Minibinder variants against ribosomal RNA small subunit methyltransferase G

The target is ribosomal RNA small subunit methyltransferase G from Corynebacterium glutamicum.

Target sequence: MLYRSISCPKGTFFMTTPPAAAEIFGDNLEKAIAYHESLATDGSVRGFIGPREVPRLWDRHILNCGVIGEAMDEGISVADIGSGAGLPGIPLAIARPDLNITLIEPLLKRSVYLNEVKEALNLDNVTVIRGRAEEKVVRKQVGLVDIVTSRAVAPLGKLATWSLPLVKIGGRMVAMKGSSVEEEIERDAKEIRKAGGTDIKVYTVGEALLSEPTTLISIRREK

Starting binder sequence: SDYSELSEEDKEKVEEIITKVIIEVDGNVTDSNKDKIRKEILKRLRENGVDTSKMENMKISAFKIGKHYIFIFEFGVGIVVYLFN

Folding the sequences together gives this model.
């Protein structure tokens, strides 16, 4: 039984978490649980998570985002463009407290929520910036980072034009993608090169922990 | 999981006692009072016949995100989450 509701004036008990959460989040598991509960309640009410996604928050949102740092070097800077309600950036920040993470989100209601989560979970490694990644003022505010990450915010070519200008020369954009990633690469190859991208790699992470591992595309910034 | 090894009756006692203690402190769970709250919960559980030998290391975490208070009670590998509004 995943939930047990008891009759009480102010609360509801939940009795379990997926075993993979303990492996992914380690000593910060309580922060991941708090984030999950916030998305399931407040996030759903505020319209950030659809009601049908609430039962799937661990397996479709939090766990698969939490593993994306598997190949990231220690202590590097990361920007999450189009962070939304914090995916993938918040699970990454919880799993990898050594990373310096900037969440970039244009919508006010979502950026307010991101700051609420940052403050409540004491995510000192997180900075929230309201705006669009392609805006000059946002790019100046963020500066250059080692990695730009994202989840499902745009077609690959567009995503490259928004991501790579924020990436240090020699750094990478790392985006979560579905099964059509190879078609997107072929389709958008010219746009990626025009944005300064090279050395495209597709790989999976979380294979030991997830029934459906996370697919990542990594593109190096050459110029 | 050590918590999963408890009978359904004992799980209900854990939930009831945690609820009563959290209500008594009006949801005020801080780093300065967590040890006192942990000790009181364990004391009441023992008084109600629950074997607490595997719960002595209980870790309490408290978060307020938006309008919701989230309390997390970790017993080695067992976890109870109390969502408070």
């Amino acid at each position: 039984m995943l939930y047990r509701s008891i009759s009480c004036p102010k609360g509801t008990f939940f009795m379990t978490t997926p075993p993979a959460a303990a492996e992914i989040f380690g000593d910060n598991l309580e922060k991941a649980i708090a984030y999950h509960e916030s998305l399931a309640t407040d996030g759903s009410v505020r319209g950030f998570i659809g009601p049908r996604e609430v039962p799937r928050l661990w397996d479709r949102h939090i766990l698969n985002c939490g593993v994306i740092g598997e190949a990231m070097d220690e202590g590097i800077s990361v920007a999450d463009i189009g962070s939304g309600a914090g995916l993938p950036g918040i699970p990454l920040a919880i799993a990898r407290p050594d990373l310096n993470i900037t969440l970039i989100e244009p919508l006010l209601k979502r950026s307010v929520y991101l700051n609420e989560v940052k403050e409540a979970l004491n995510l000192d490694n997180v900075t929230v910036i309201r705006g669009r990644a392609e805006e000059k003022v946002v790019r100046k505010q963020v500066g250059l980072v080692d990695i730009v990450t994202s989840r499902a915010v745009a077609p690959l070519g567009k995503l490259a034009t928004w991501s790579l200008p924020l990436v240090k020369i020699g750094g990478r954009m790392v985006a979560m993608k579905g099964s059509s990633v190879e078609e997107e690469i072929e389709r958008d190859a010219k746009e990626i090169r025009k944005a300064g991208g090279t050395d495209i790699k597709v790989y999976t992470v979380g294979e030991a922990l997830l029934s459906e591992p996370t697919t990542l595309i990594s593109i190096r910034r050459e110029k | 999981s050590d918590y999963s090894e408890l009978s359904e009756e004992d799980k209900e006692k854990v939930e009831e006692i945690i609820t009563k203690v959290i209500i008594e402190v009006d949801g005020n769970v801080t780093d300065s009072n967590k040890d006192k709250i942990r000790k009181e919960i364990l004391k009441r559980l023992r008084e109600n016949g629950v074997d607490t030998s595997k719960m002595e290391n209980m870790k309490i975490s408290a978060f307020k995100i938006g309008k919701h208070y989230i309390f997390i009670f970790e017993f080695g590998v067992g976890i109870v989450v109390y969502l408070f509004n």

All structures and effects on binding described here are computed predictions, not laboratory measurements.

The binder with H68S is predicted to be comparable to the starting design. H68, on the binder's second strand, rests against target T41 and D42, whereas the shorter serine only grazes T41. The histidine's packing apparently contributes little, and the start remains the running best.

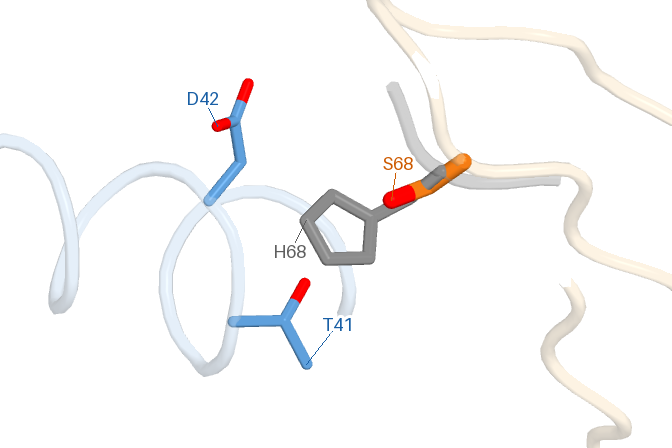
H68S beside target T41 and D42, with the old side chain gray, the new one orange and target residues blue. Each close-up shows one of several predicted models, with close polar atoms joined by dashes; the text goes by what most predictions agree on, which may be fewer bonds.

Per the model, Y82T greatly boosts affinity. On the third strand, tyrosine lies against target F13; threonine instead contacts target T12 and hydrogen-bonds to it. Binder V80 leaves F13, but the binder's first helix gains contacts: K11 meets target F14, and E15 packs against T12 and hydrogen-bonds to the F14 backbone. A small, strand-favoring side chain plausibly lets this target segment settle closer. This variant becomes the running best.

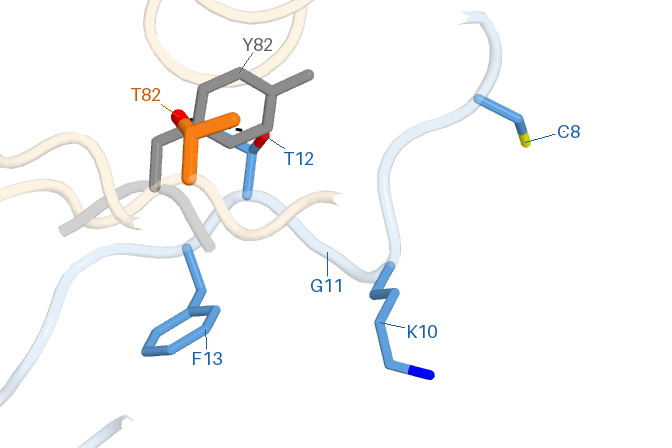
Y82T with target K10, G11, T12 and F13.

Together, D26G and V81S have an unfavorable predicted effect on binding. Binder loop position 26 only brushes the target either way. On the third strand, S81 keeps the backbone hydrogen bond to target F13 and adds a hydrogen bond to target E37, but loses valine's packing against F13 and M15. The polar contact may not repay that hydrophobic loss, though the flexible glycine could also matter.

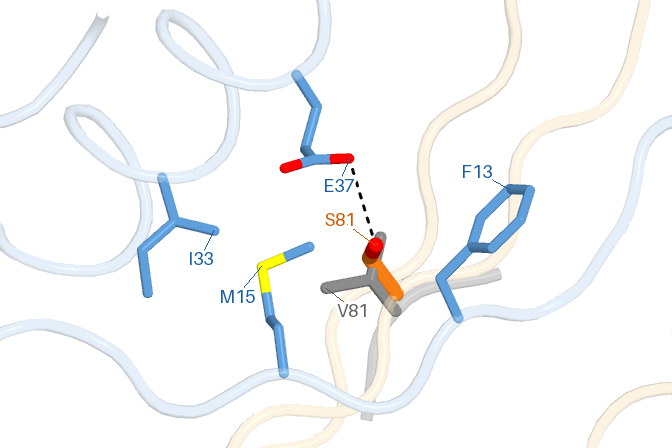
V81S with target F13, M15, I33 and E37.

Modelled in complex, the variant with D2T and V80M seems a weaker binder. Binder loop position 2 has no steady contact before or after. On the third strand, methionine meets target F13 where valine met F14, and binder V81 and L83 lose target E37. The longer side chain may disturb the strand's seating, but its effect cannot be separated from that of D2T.

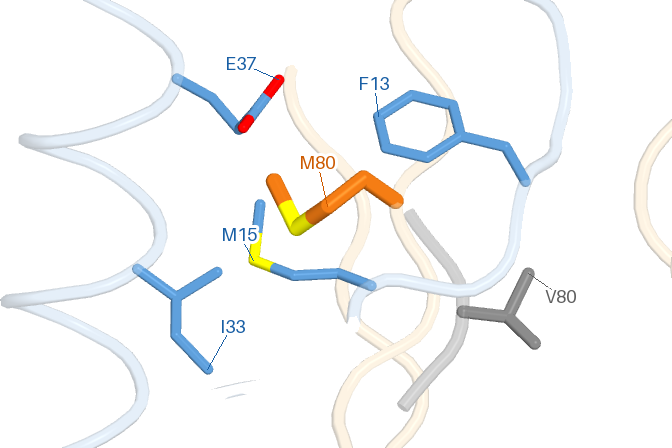
V80M with target F13, M15, I33 and E37, the old binder laid onto the new pose.

The binder with V14L is predicted to match the running best. Both side chains reach from the first helix to target F14, so this hydrophobic contact seems to tolerate an extra carbon. The substitution is not carried forward.

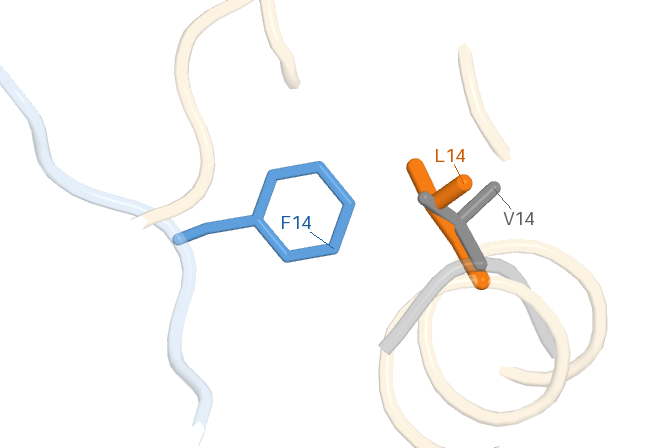
V14L beside target F14.

Per the model, L6M with V14L probably lowers affinity. Binder L6, in a loop, and V14 both lie against target F14, and neither replacement holds a steady contact. Since V14L alone is neutral, the likely cause is the flexible methionine, by itself or in combination.

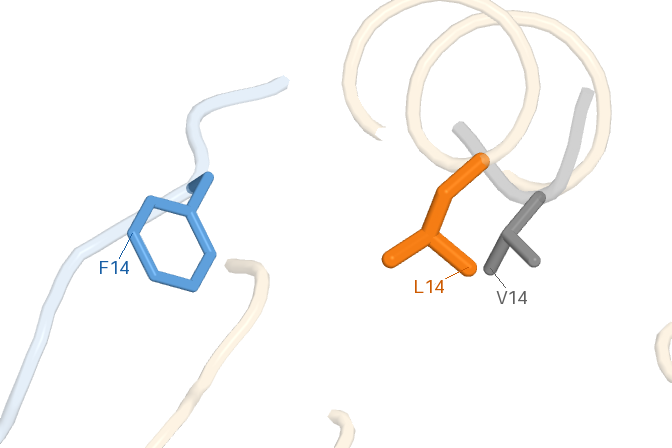
V14L beside target F14 in the variant that also carries L6M.

The computed effect of F84V is unfavorable. The ring on the third strand covers target I6, C8 and P9, which valine seems too short to reach. Binder V81 and L83 also lose packing, suggesting that the ring helps seat the whole strand.

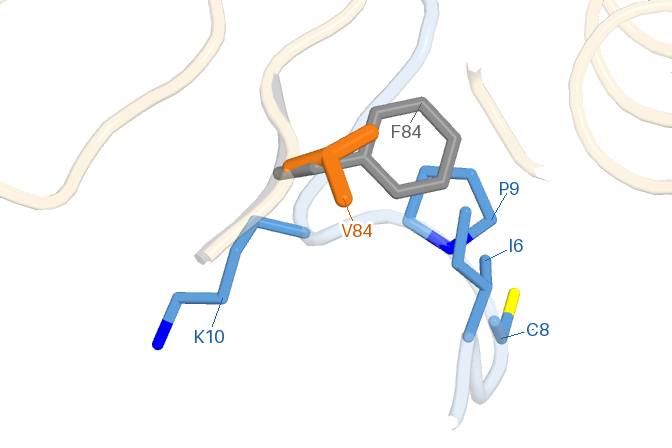
F84V with target I6, C8, P9 and K10.

Modelled with the target, the variant with I70V and V80E appears a far weaker binder. In the running best, second-strand I70 sits on target helix residues A34, E37 and S38, and V80 on target F14. The variant cannot be placed reliably, so its contacts are unknown. Trimming one hydrophobic contact and putting a charge into another could each be costly.

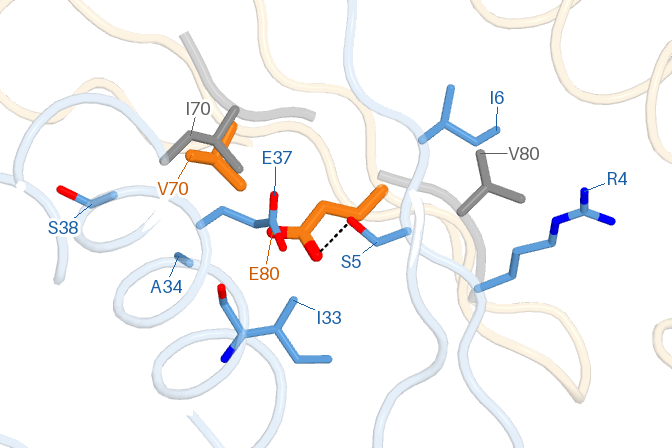
I70V and V80E with target R4, I6, I33, A34, E37 and S38.

The binder with I72A is predicted to be far weaker than the running best. From the second strand, isoleucine spans target E30, I33 and A34, while alanine just skims I33. This probably leaves a gap between the binder's sheet and the target helix.

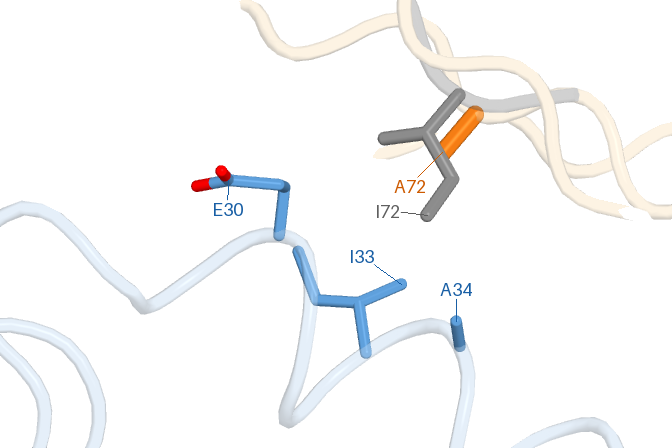
I72A with target E30, I33 and A34.

Per the model, K64M sharply lowers affinity. This first-strand position hardly reaches target A120 with either side chain. Yet the binder shifts, and its E15 and I79 lose their hydrogen bonds to the backbone of target F14 and M15, respectively. The local contacts do not explain why.

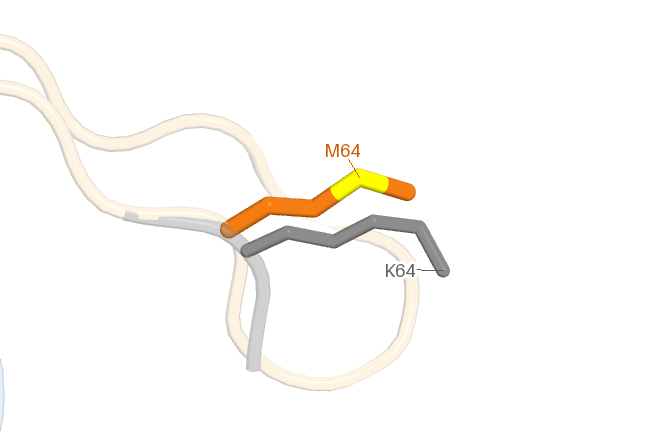
K64M, with no target residue close enough to draw.

The predicted effect of Y69L is strongly unfavorable. The second-strand tyrosine hydrogen-bonds to target R4 and leans on target I6; leucine, shorter and without a hydroxyl, does neither. The binder moves, and its K11 and V14 lose target F14, so the tyrosine may help fix the orientation.

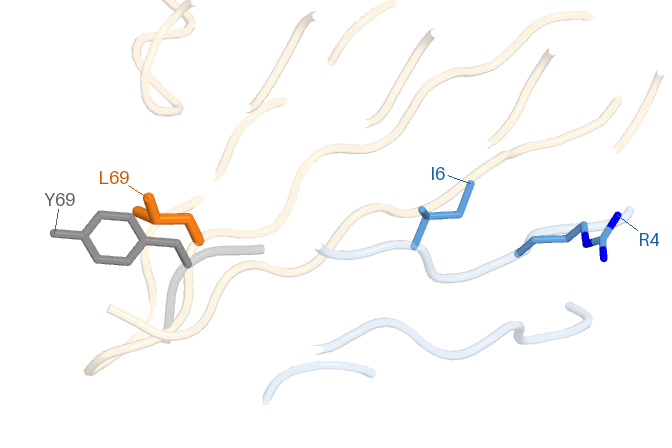
Y69L with target R4 and I6.

In the modelled complex, the I72K variant looks a much weaker binder. No trustworthy arrangement emerges, but lysine would bring a charge to where isoleucine meets target I33 and A34. Nearby target E30 apparently offers no rescue. As with alanine, the inference is that this position needs hydrophobic bulk.

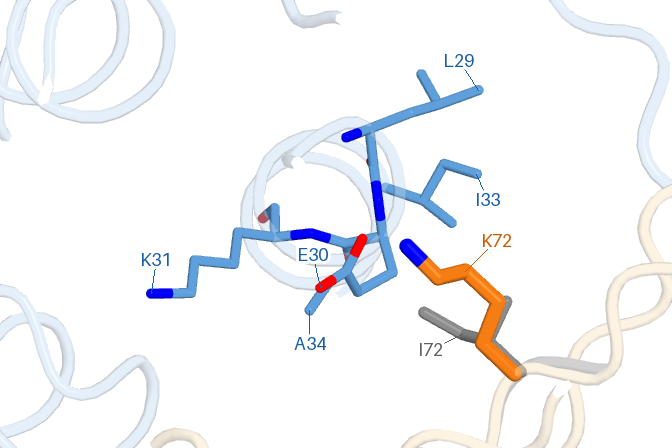
I72K laid onto the earlier design's pose, with target E30, I33 and A34.

The binder with D2Y is computed to be far weaker than the running best. Neither residue in this binder loop touches the target steadily, yet the pose changes: binder K11 and V14 leave target F14, and V80 gains target I33 and E37. Direct contacts offer no explanation for the shift.

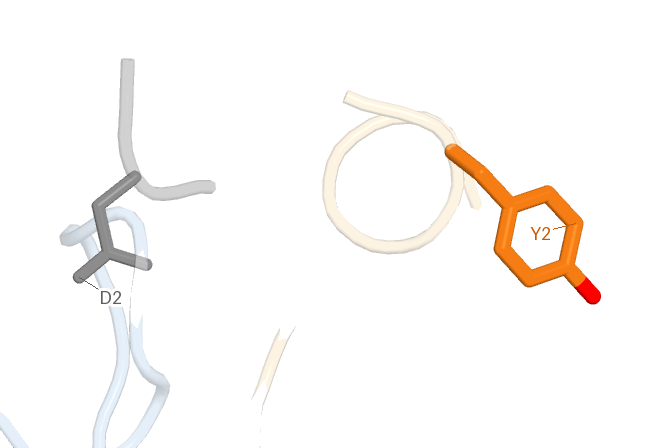
D2Y, the old binder laid onto the new pose, with no target residue near enough to draw.

Per the model, V14L with N85D probably lowers affinity. Binder L14 still meets target F14, and the terminal aspartate keeps asparagine's contact with target K10 while adding a salt bridge. However, binder E15 and V81 lose their packing against target F13. Given that V14L alone is neutral, N85D or the pairing is implicated; a salt bridge at the chain's end may be worth less than that packing.

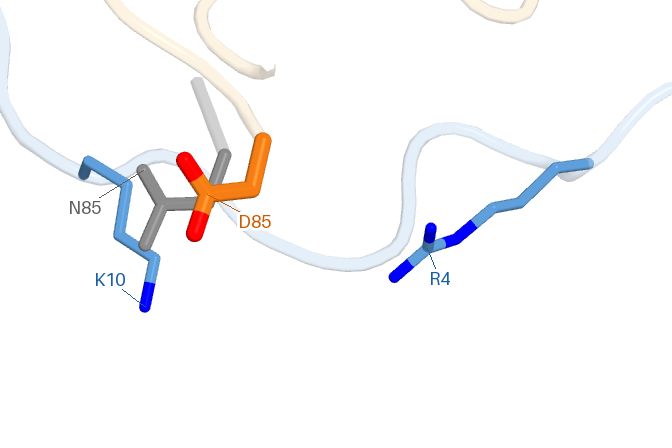
N85D with target R4 and K10.

Together, H68R and F75L have a favorable predicted effect on binding. Arginine keeps histidine's contacts with target T41 and D42, adding a hydrogen bond to the first and a salt bridge to the second. In a binder loop, L75 lies against target F14 as phenylalanine did. The long, positive side chain reaching an acidic residue is an appealing explanation, but neither substitution is tested alone. Both join Y82T in the running best.

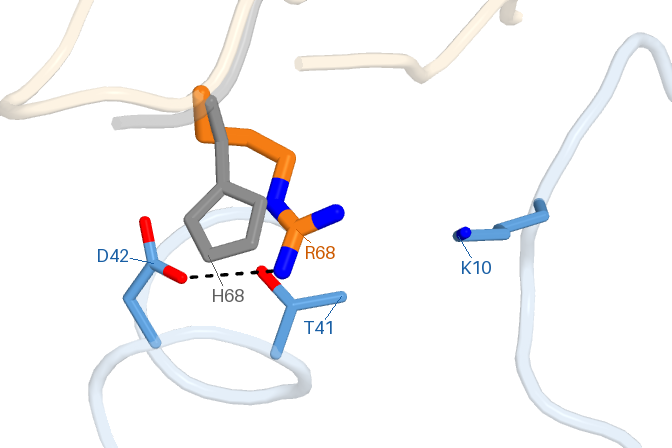
H68R with target K10, T41 and D42.

Modelled in complex, the variant with Y3V and L83F seems a weaker binder. Binder loop residue Y3 hydrogen-bonds to the backbone of target M15, which valine's side chain cannot do. On the third strand, F83 keeps leucine's contacts and also reaches target T41, while binder R68 loses its packing against target D42. Either the missing hydrogen bond or crowding near the arginine could be responsible, and neither substitution is kept.

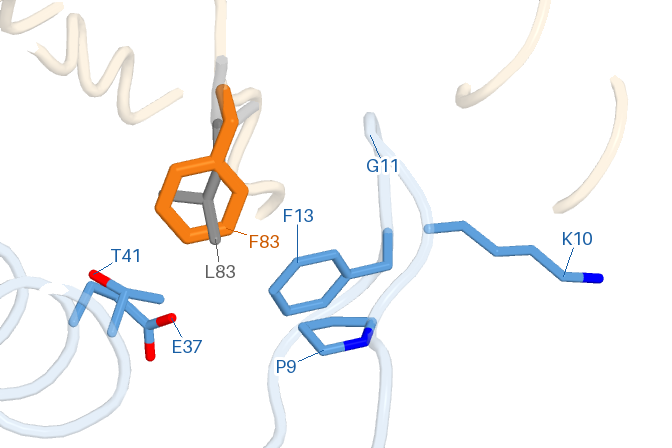
L83F with target G11, F13, E37 and T41.

The best design overall carries H68R, F75L and Y82T. It is predicted to bind far better than the start, with a confidently modelled interface.

Final binder sequence: SDYSELSEEDKEKVEEIITKVIIEVDGNVTDSNKDKIRKEILKRLRENGVDTSKMENMKISAFKIGKRYIFIFELGVGIVVTLFN

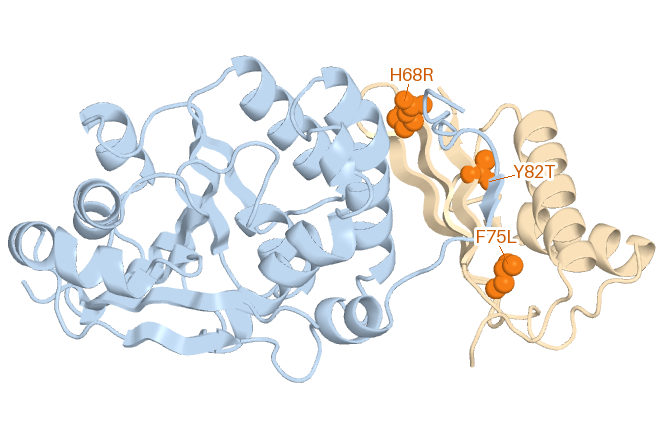
The whole final complex, target pale blue and binder pale orange, with the side chains that differ from the start as orange spheres.

The predictions favor a binder that holds two target surfaces at once. One is the extended segment from G11 to M15, which pairs backbone to backbone with binder I79, V81 and L83. Here a small, hydrogen-bonding threonine at binder position 82 does far better than tyrosine. Binder L6, V14, L75 and V80 give target F14 hydrophobic surroundings, with leucine also tolerated at 14. Aromatic residues at binder positions 69 and 84 are preferred to the aliphatic replacements tried, although their contacts near the target's N-terminus are not among those of the final model.

The other surface is helical, centred on target I33, A34 and E37, and covered by binder F63, I65, I70 and I72. Position 72 most clearly needs a sizeable hydrophobic side chain. At the edge, the model favors arginine at binder position 68, facing target T41 and D42, at least when paired with L75.

The predictions argue against shrinking or charging these hydrophobic contacts, and against gaining a polar bond at the expense of packing on target F13. They also favor keeping binder D2 and K64, where the substitutions tried are very costly despite little or no direct contact.